Refining an antibody against HxlR

The target is the putative HTH-type transcriptional activator HxlR from Streptococcus sobrinus.

Target sequence: MVENSCPVKLTLSLISSKWKVLIIHELLSGKKRYGQLERTLSPITKKVLSENLRELETGSLIGRTVYPTKPVKVEYYLTDLGFSLEPILNAMSDWGEAYKRINEG

Starting heavy (HC) and light (LC) variable domains, each numbered sequentially: VH: EVQLVESGGGLVQPGGSLRLSCAASGFTLDDYIIHWVRQAPGKGLEWVARIMPVFGSTRYADSVKGRFTISADTSKNTAYLQMNSLRAEDTAVYYCARSKLLPTVPGSTFEYWGQGTLVTVSS VL: DIQMTQSPSSLSASVGDRVTITCRASQDFSFRGINALAWYQQKPGKAPKLLIYWADKLQSGVPSRFSGSGSGTDFTLTISSLQPEDFATYYCQQGQELPYTFGQGTKVEIK

A model of the two together, with the target as the first chain:
Amino acid sequence: MVENSCPVKLTLSLISSKWKVLIIHELLSGKKRYGQLERTLSPITKKVLSENLRELETGSLIGRTVYPTKPVKVEYYLTDLGFSLEPILNAMSDWGEAYKRINEG
Amino acid sequence: EVQLVESGGGLVQPGGSLRLSCAASGFTLDDYIIHWVRQAPGKGLEWVARIMPVFGSTRYADSVKGRFTISADTSKNTAYLQMNSLRAEDTAVYYCARSKLLPTVPGSTFEYWGQGTLVTVSS
Amino acid sequence: DIQMTQSPSSLSASVGDRVTITCRASQDFSFRGINALAWYQQKPGKAPKLLIYWADKLQSGVPSRFSGSGSGTDFTLTISSLQPEDFATYYCQQGQELPYTFGQGTKVEIK
């Protein structure tokens, strides 16, 4: 039961780790296998990657596609709800770029 | 009563543009996901695009990405599909459809459909 | 993309027959044990009408002779006793993963 959360805190509870934001951003371009995510997000550890993926799944932001192949192939993808965070990620990026310019001047 | 009414279809030449409207009544657009789904004559159904107006989030099928733009005006309770650089293969009946916005089961089934508007792209 | 393949493409049947249509996904798309799999009925010149959602849930106002089953990659629509108003084209659709995709359709005709 979610109680006494402000809307900003609720959003942060879903994406509060830099790894969660980076995973979501990586999945915007399409499905990825565990190894692809691990390689792209280096130096993330397997433990940390697995924990973040599980938490994103619990939040209904990502899902898994299981292919009936041998060996079994599993890919991660953004749910439609996960895709709905893209405008927020874009706003965060725009703000970060502006902040960088201010600090360099 | 929930209603979706499409308009704006017609005959257009290849390379042309057309804007479709989907006027919604009986519900608030912001509470749902709005989709465009098309059906070429004698063919099956193809999902084209969707908008979540409350989040300002849009997604497109690869076949229309870069050419079509879905939008919504929540003050008019109306969604739009701007279609640019039209091709013969875009000829279809265009339906707008509604799906629920569910945070715990993030999947879309199209519970209500408009009656469709025909777009013909021909020289 | 998840490809949805229906079988058969068409069938002929008589009033009262039990009709079964299958839909196969190119990959498993379940989420927490739920498949966002829908079945639609479409009559000529009309918009599709939702019959079944989440693979086995009957939409409000749809007759109980329609039922859905299946999970993972294999799904079935059953009409237990075909009625004259059931002659139409039927589509399955996955709504779990973008892009949302439909089966190619199954036309149910009078024998």

All structures and outcomes here are model predictions, and none has been tested at the bench.

1. How would HC R50A change engagement with the target? HC Arg50, in CDR-H2, lies against the target's Asp80 and forms a salt bridge with it. Predicted engagement weakens sharply, and the model finds no reliable binding arrangement. Alanine has neither the charge nor the reach, so this pairing probably anchors the interface.

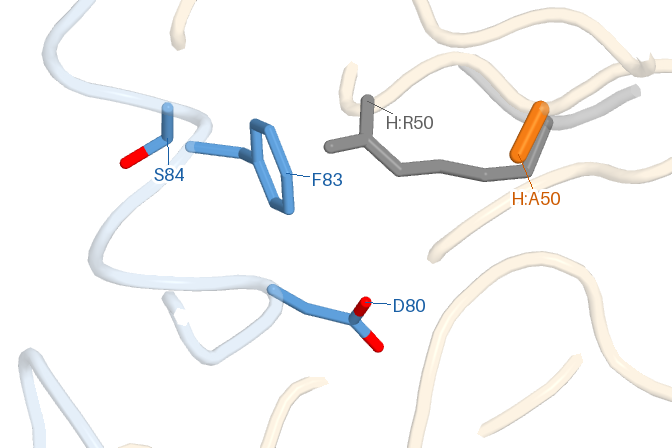
HC R50A beside Asp80, Phe83 and Ser84, with the old side chain gray, the new one orange and target residues blue. Throughout, dashed lines are the polar contacts of just the one model drawn; the description keeps to bonds found in a majority of the models.

2. Is HC P106E/LC Y100M worse at binding than the incumbent, still the starting design? HC Pro106, in CDR-H3, rests on the target's Ser60 and Thr79, while LC Tyr100, in CDR-L3, hydrogen-bonds to Asp80. Yes, it is predicted to be far worse, with no convincing docked structure. Losing proline's rigidity or tyrosine's hydroxyl could each be responsible.

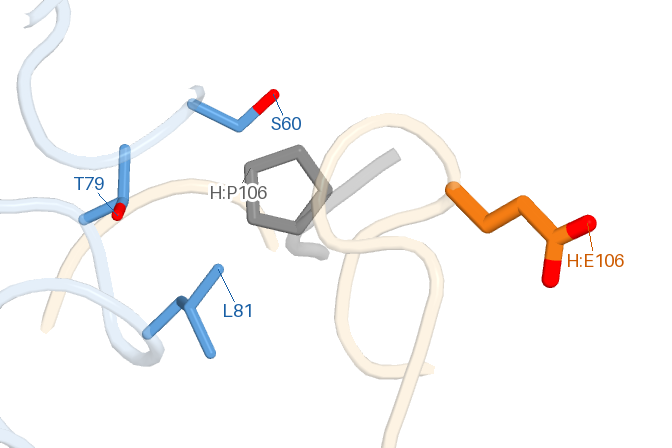
HC P106E, overlaid on the earlier design's pose, with Ser60, Thr79 and Leu81.

3. Should LC L98H be a priority to make? LC Leu98, in CDR-L3, leans on the target's Phe83. Not particularly: predicted binding is about the same, and the incumbent stays. Histidine keeps the Phe83 contact and hydrogen-bonds to Asp80, but HC Arg59 loses its salt bridge to the target's Glu86. The changes may balance out.

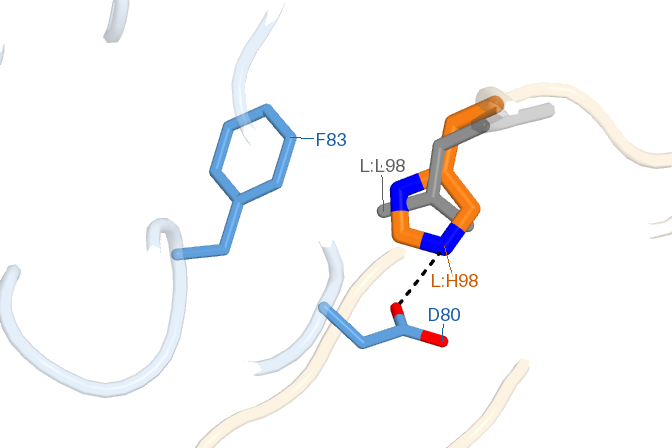
LC L98H with Asp80 and Phe83.

4. Would LC E97I help or hurt the interaction? LC Glu97, in CDR-L3, touches the target's Tyr77, forms a salt bridge with Lys31 and hydrogen-bonds to Thr65. It is predicted to help, and becomes the incumbent. Isoleucine keeps only the Tyr77 contact. A hydrophobic side chain may suit that ring better than a carboxylate, whose polar bonds must repay the cost of shedding water.

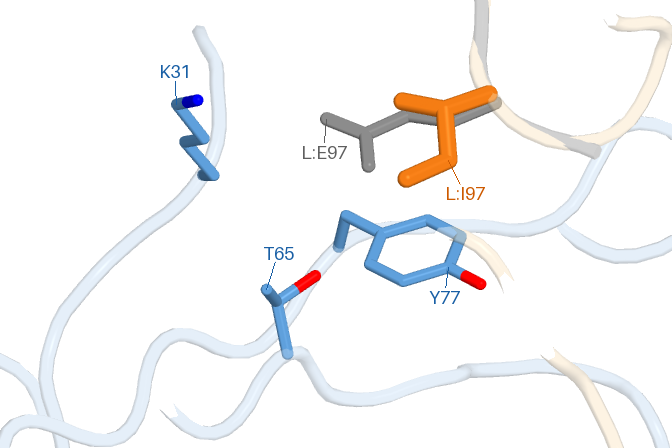
LC E97I with Lys31, Thr65 and Tyr77.

5. Does HC R50K improve or worsen binding? HC Arg50 still meets Asp80 through both packing and charge. It greatly worsens predicted binding. Lysine keeps the salt bridge but loses the packing, and new contacts from HC Ser108 to Asp80 and LC Gln96 to Tyr77 do not compensate. The site seems to need arginine's broad, flat guanidinium as well as a positive charge.

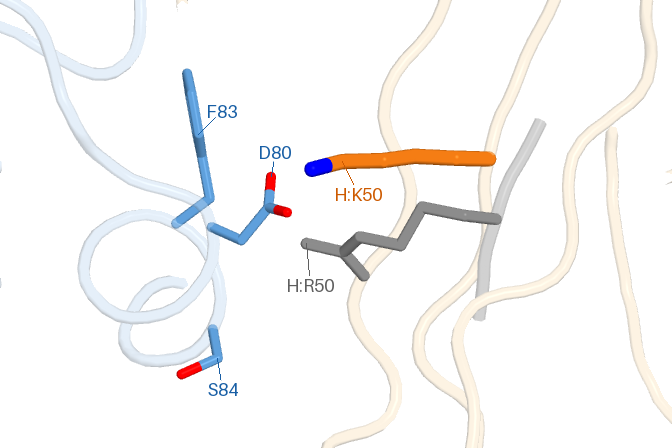
HC R50K with Asp80, Phe83 and Ser84.

6. Does LC Q27L/R32K compromise binding? In CDR-L1, Gln27 lies on the target's Thr65 and Tyr67 and hydrogen-bonds to both and to Lys31. LC Arg32 touches Thr58 and bonds to Ser60 and the backbone of Glu57 and Thr58. No, it is a predicted improvement, and both replacements are carried forward. Leucine retains the packing without hydrogen bonds, while lysine gives up only the Glu57 bond. The target's strands may favor hydrophobic cover, though neither replacement can be credited alone.

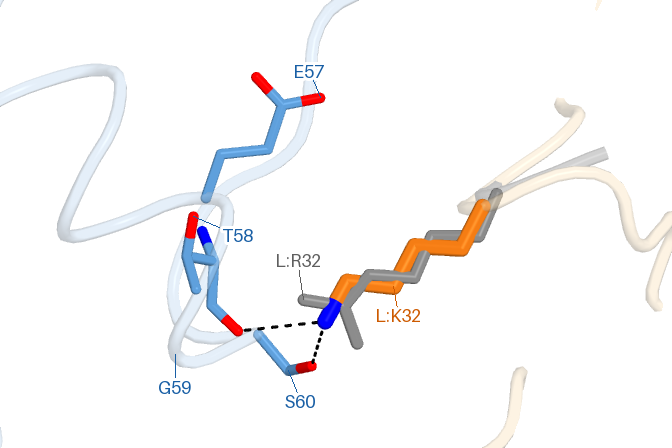
LC R32K with Glu57, Thr58, Gly59 and Ser60.

7. How would HC T104S change engagement? HC Thr104, in CDR-H3, only grazes the target's Ser60. Modelled engagement is essentially unchanged, so the incumbent stands. Serine makes no lasting contact, suggesting that threonine's methyl group contributes little.

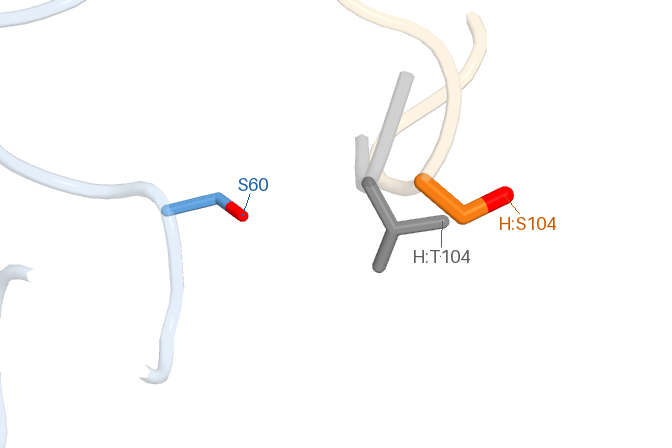
HC T104S near Ser60.

8. Is HC M52Y/P103E worse than the incumbent? Met52, in CDR-H2, covers the target's Asp80 and Ser84, and Pro103, in CDR-H3, sits against Leu81. Yes, predicted binding is worse. Tyrosine reaches the same partners as methionine, but glutamate makes no stable contact. Despite added packing elsewhere, uncovering Leu81 may be costly, as may fitting in the bulkier ring.

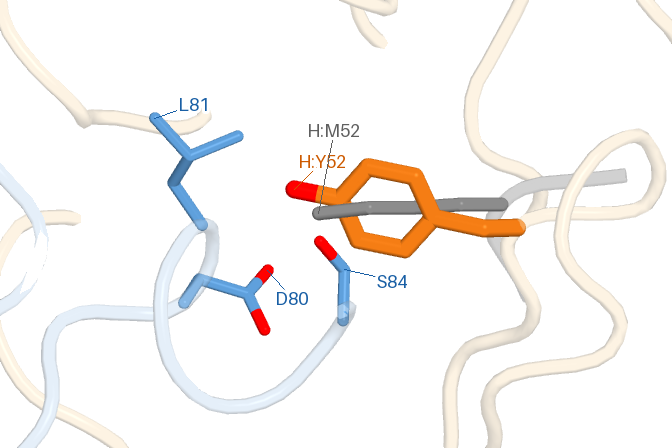
HC M52Y with Asp80, Leu81 and Ser84.

9. Should LC L98A be prioritized? The leucine here still rests on the target's Phe83. No, predicted binding falls. Alanine loses that contact, HC Arg50 stops packing against Asp80, and HC Arg59 switches its salt bridge from Glu86 to Asp80. Since histidine was tolerated, the position probably needs enough bulk to reach Phe83.

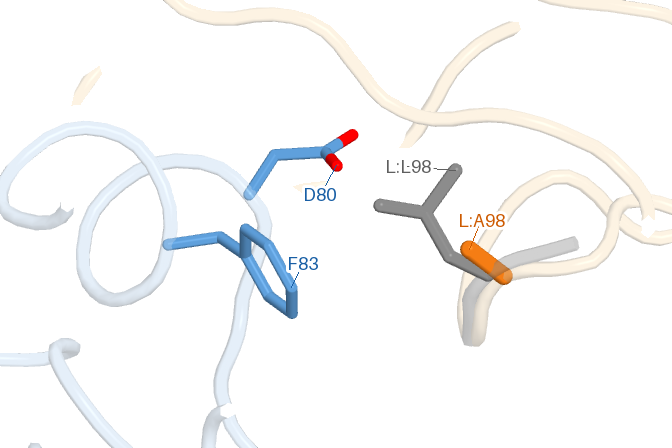
LC L98A with Asp80 and Phe83.

10. Would HC R59F/LC L98G help or hurt? HC Arg59, in CDR-H2, pairs with the target's Glu86 and shares Phe83 with LC Leu98. The model says it would hurt. Phenylalanine keeps Phe83 but cannot form the salt bridge, glycine loses touch with the target, and HC Arg50 again loses its packing. The resemblance to L98A points toward the missing leucine, without clearing R59F.

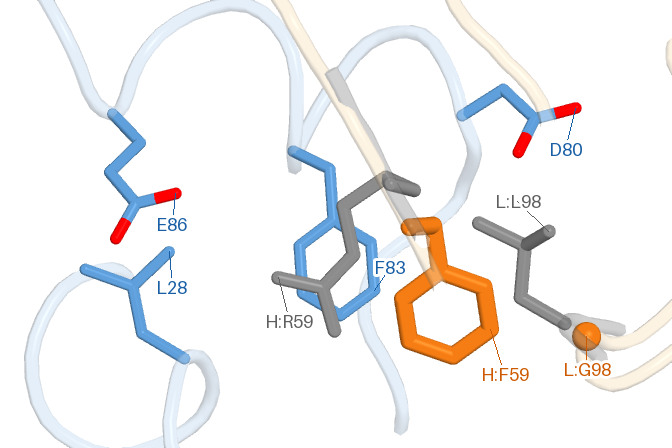
HC R59F/LC L98G with Leu28, Asp80, Phe83 and Glu86.

11. Does HC S108G/LC F31E improve or worsen binding? HC Ser108, in CDR-H3, just brushes Asp80, while LC Phe31, in CDR-L1, spreads across the target's Ser60, Gly63 and Thr79. Predicted binding becomes much worse. Glycine makes no lasting contact. Glutamate keeps Gly63 and bonds to the target's Arg64 backbone, but sits near the like-charged Glu57. Repulsion and lost ring packing are plausible causes, though the glycine may contribute.

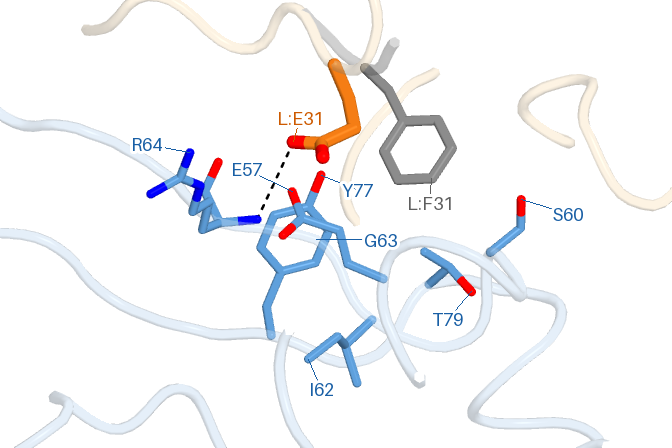
LC F31E with Glu57, Ser60, Gly63, Arg64 and Thr79.

12. Does LC A36N compromise binding? LC Ala36, in CDR-L1, has no regular contact with the target. No, predicted binding improves, and this design becomes the incumbent. Asparagine makes no direct contact either. Elsewhere, HC Pro106 gains packing against Leu81 and LC Gln96 loses a hydrogen bond to Tyr77. The loops may settle differently, but the contacts do not clearly explain the gain.

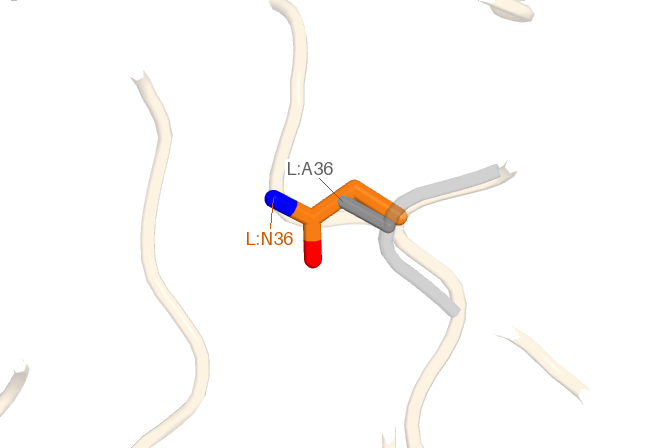
LC A36N, with no target residue close enough to draw.

13. How would HC S57Q change engagement? HC Ser57, in CDR-H2, sits against the target's Ser84. It weakens predicted engagement. Glutamine touches Phe83, Ser84 and Pro87 and hydrogen-bonds to Glu86, and other new contacts appear. However, HC Arg50 loses its packing on Asp80, HC Pro103 leaves Leu81, and the HC Thr104 backbone releases Ser60. The longer side chain may push the heavy chain out of its better fit.

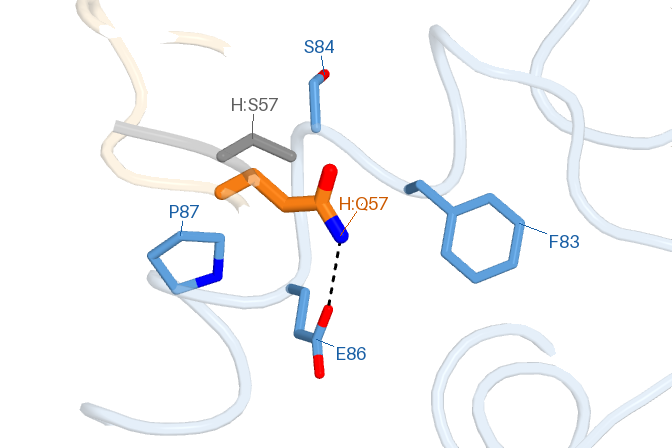
HC S57Q with Phe83, Ser84, Glu86 and Pro87.

14. Is HC R59Y worse than the incumbent? The arginine touches Phe83 and forms a salt bridge with Glu86. No, the two are predicted to be comparable, and arginine stays. Tyrosine keeps only Phe83, while LC Leu98 gains contact with Asp80 and HC Pro103 loses Leu81. The Glu86 salt bridge appears dispensable.

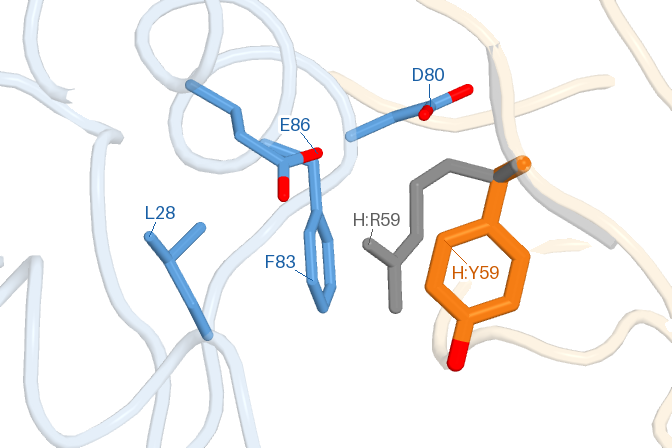
HC R59Y with Leu28, Asp80, Phe83 and Glu86.

15. Should HC S57L/LC F31I be prioritized? HC Ser57 contacts Ser84, and LC Phe31 covers Ser60, Gly63 and Thr79. No, predicted binding drops steeply, and no dependable complex emerges. Leucine may crowd the target's helix, and branched isoleucine may be a poor substitute for a flat ring, but their effects cannot be separated.

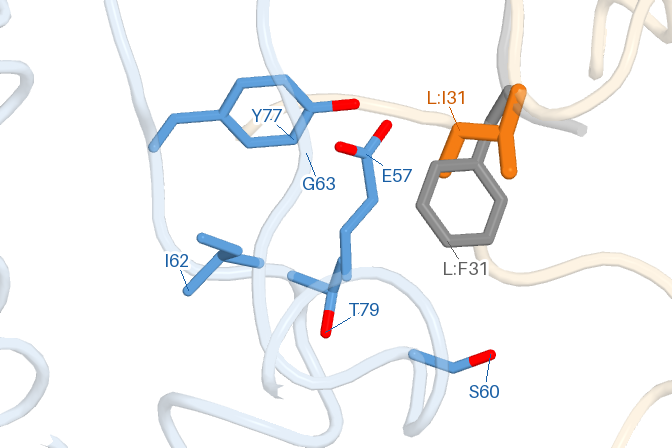
LC F31I, overlaid on the earlier design's pose, with Ser60, Gly63 and Thr79.

16. Would LC F31S help or hurt? This replaces the ring over Ser60, Gly63 and Thr79 with nothing else changed. It is predicted to hurt badly. Serine manages only a glancing contact with Tyr77, and CDR-H3 loses its hold on Leu81 and Ser60. Phenylalanine therefore matters in its own right, probably by filling the space over Gly63 and steadying the neighboring loop.

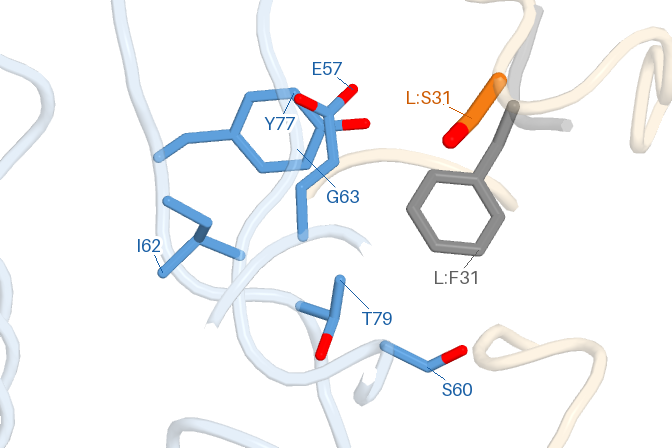
LC F31S with Ser60, Gly63, Tyr77 and Thr79.

17. Does HC R50L/F55I improve or worsen binding? Arg50 holds the target's Asp80, and Phe55, also in CDR-H2, lies on Ser84. It worsens predicted binding by a wide margin. Isoleucine touches Ser84 and Pro87, but leucine makes no stable contact, and CDR-H3 loses contacts with Leu81 and Ser60. Given the earlier single replacements, losing Arg50 is likely enough to explain this.

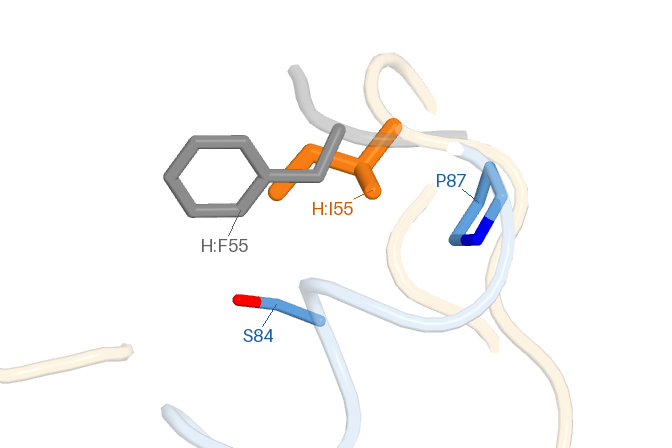
HC F55I with Ser84 and Pro87.

18. Does HC F55V/R59W compromise binding? Phe55 rests on the target's Ser84, and Arg59 engages Phe83 and Glu86. Yes, predicted binding is weaker. Valine only skims Ser84 and Pro87, tryptophan keeps Phe83 without the salt bridge, and both CDR-H3 prolines leave Leu81. Since tyrosine was tolerated at HC 59, valine's small size or tryptophan's bulk is a likelier cause than the lost charge.

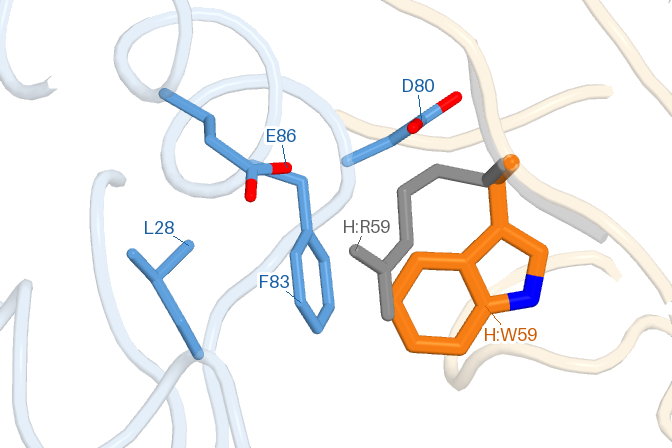
HC R59W with Leu28, Asp80, Phe83 and Glu86.

The best design overall is design 12, which carries LC Q27L/R32K/A36N/E97I and the original heavy chain. It is predicted to bind far better than the start, with a confidently modelled interface.

Final sequence: VH: EVQLVESGGGLVQPGGSLRLSCAASGFTLDDYIIHWVRQAPGKGLEWVARIMPVFGSTRYADSVKGRFTISADTSKNTAYLQMNSLRAEDTAVYYCARSKLLPTVPGSTFEYWGQGTLVTVSS VL: DIQMTQSPSSLSASVGDRVTITCRASLDFSFKGINNLAWYQQKPGKAPKLLIYWADKLQSGVPSRFSGSGSGTDFTLTISSLQPEDFATYYCQQGQILPYTFGQGTKVEIK

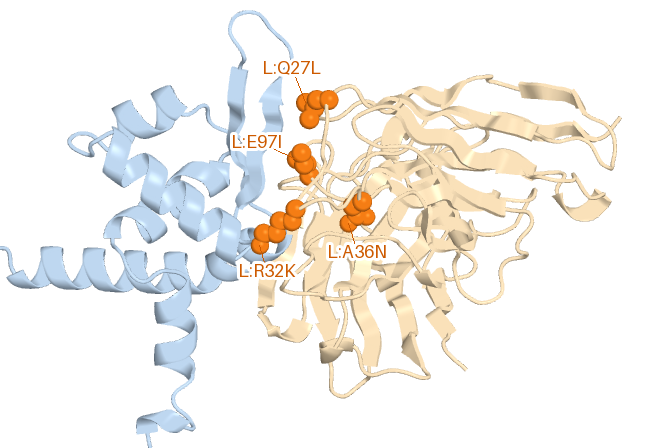
The final complex, with the target pale blue, the binder pale orange and side chains that differ from the start as orange spheres.

The predictions favor a binder anchored on the target's Asp80 helix and the patch around Gly63. They call for arginine at HC 50 to meet Asp80, where even lysine falls far short, and phenylalanine at LC 31 over Ser60, Gly63 and Thr79. The target's Phe83 wants a sizeable neighbor at LC 98, such as leucine or histidine, and accepts arginine or tyrosine at HC 59. Small serine suits HC 57, beside Ser84.

Along the target's strands, the models favor hydrophobic packing: isoleucine at LC 97 against Tyr77, and leucine at LC 27 against Thr65 and Tyr67, the latter tried only together with LC Lys32. LC Asn36 helps, apparently indirectly. HC Met52, Phe55, Pro103 and Pro106 and LC Tyr100 are sensible to keep, although each was changed only in combination.

The predictions argue against shrinking LC 31 or LC 98, placing a negative charge near the target's Glu57, or enlarging HC 57. Above all, they discourage adding polar contacts at the expense of the fit around Asp80 and Leu81.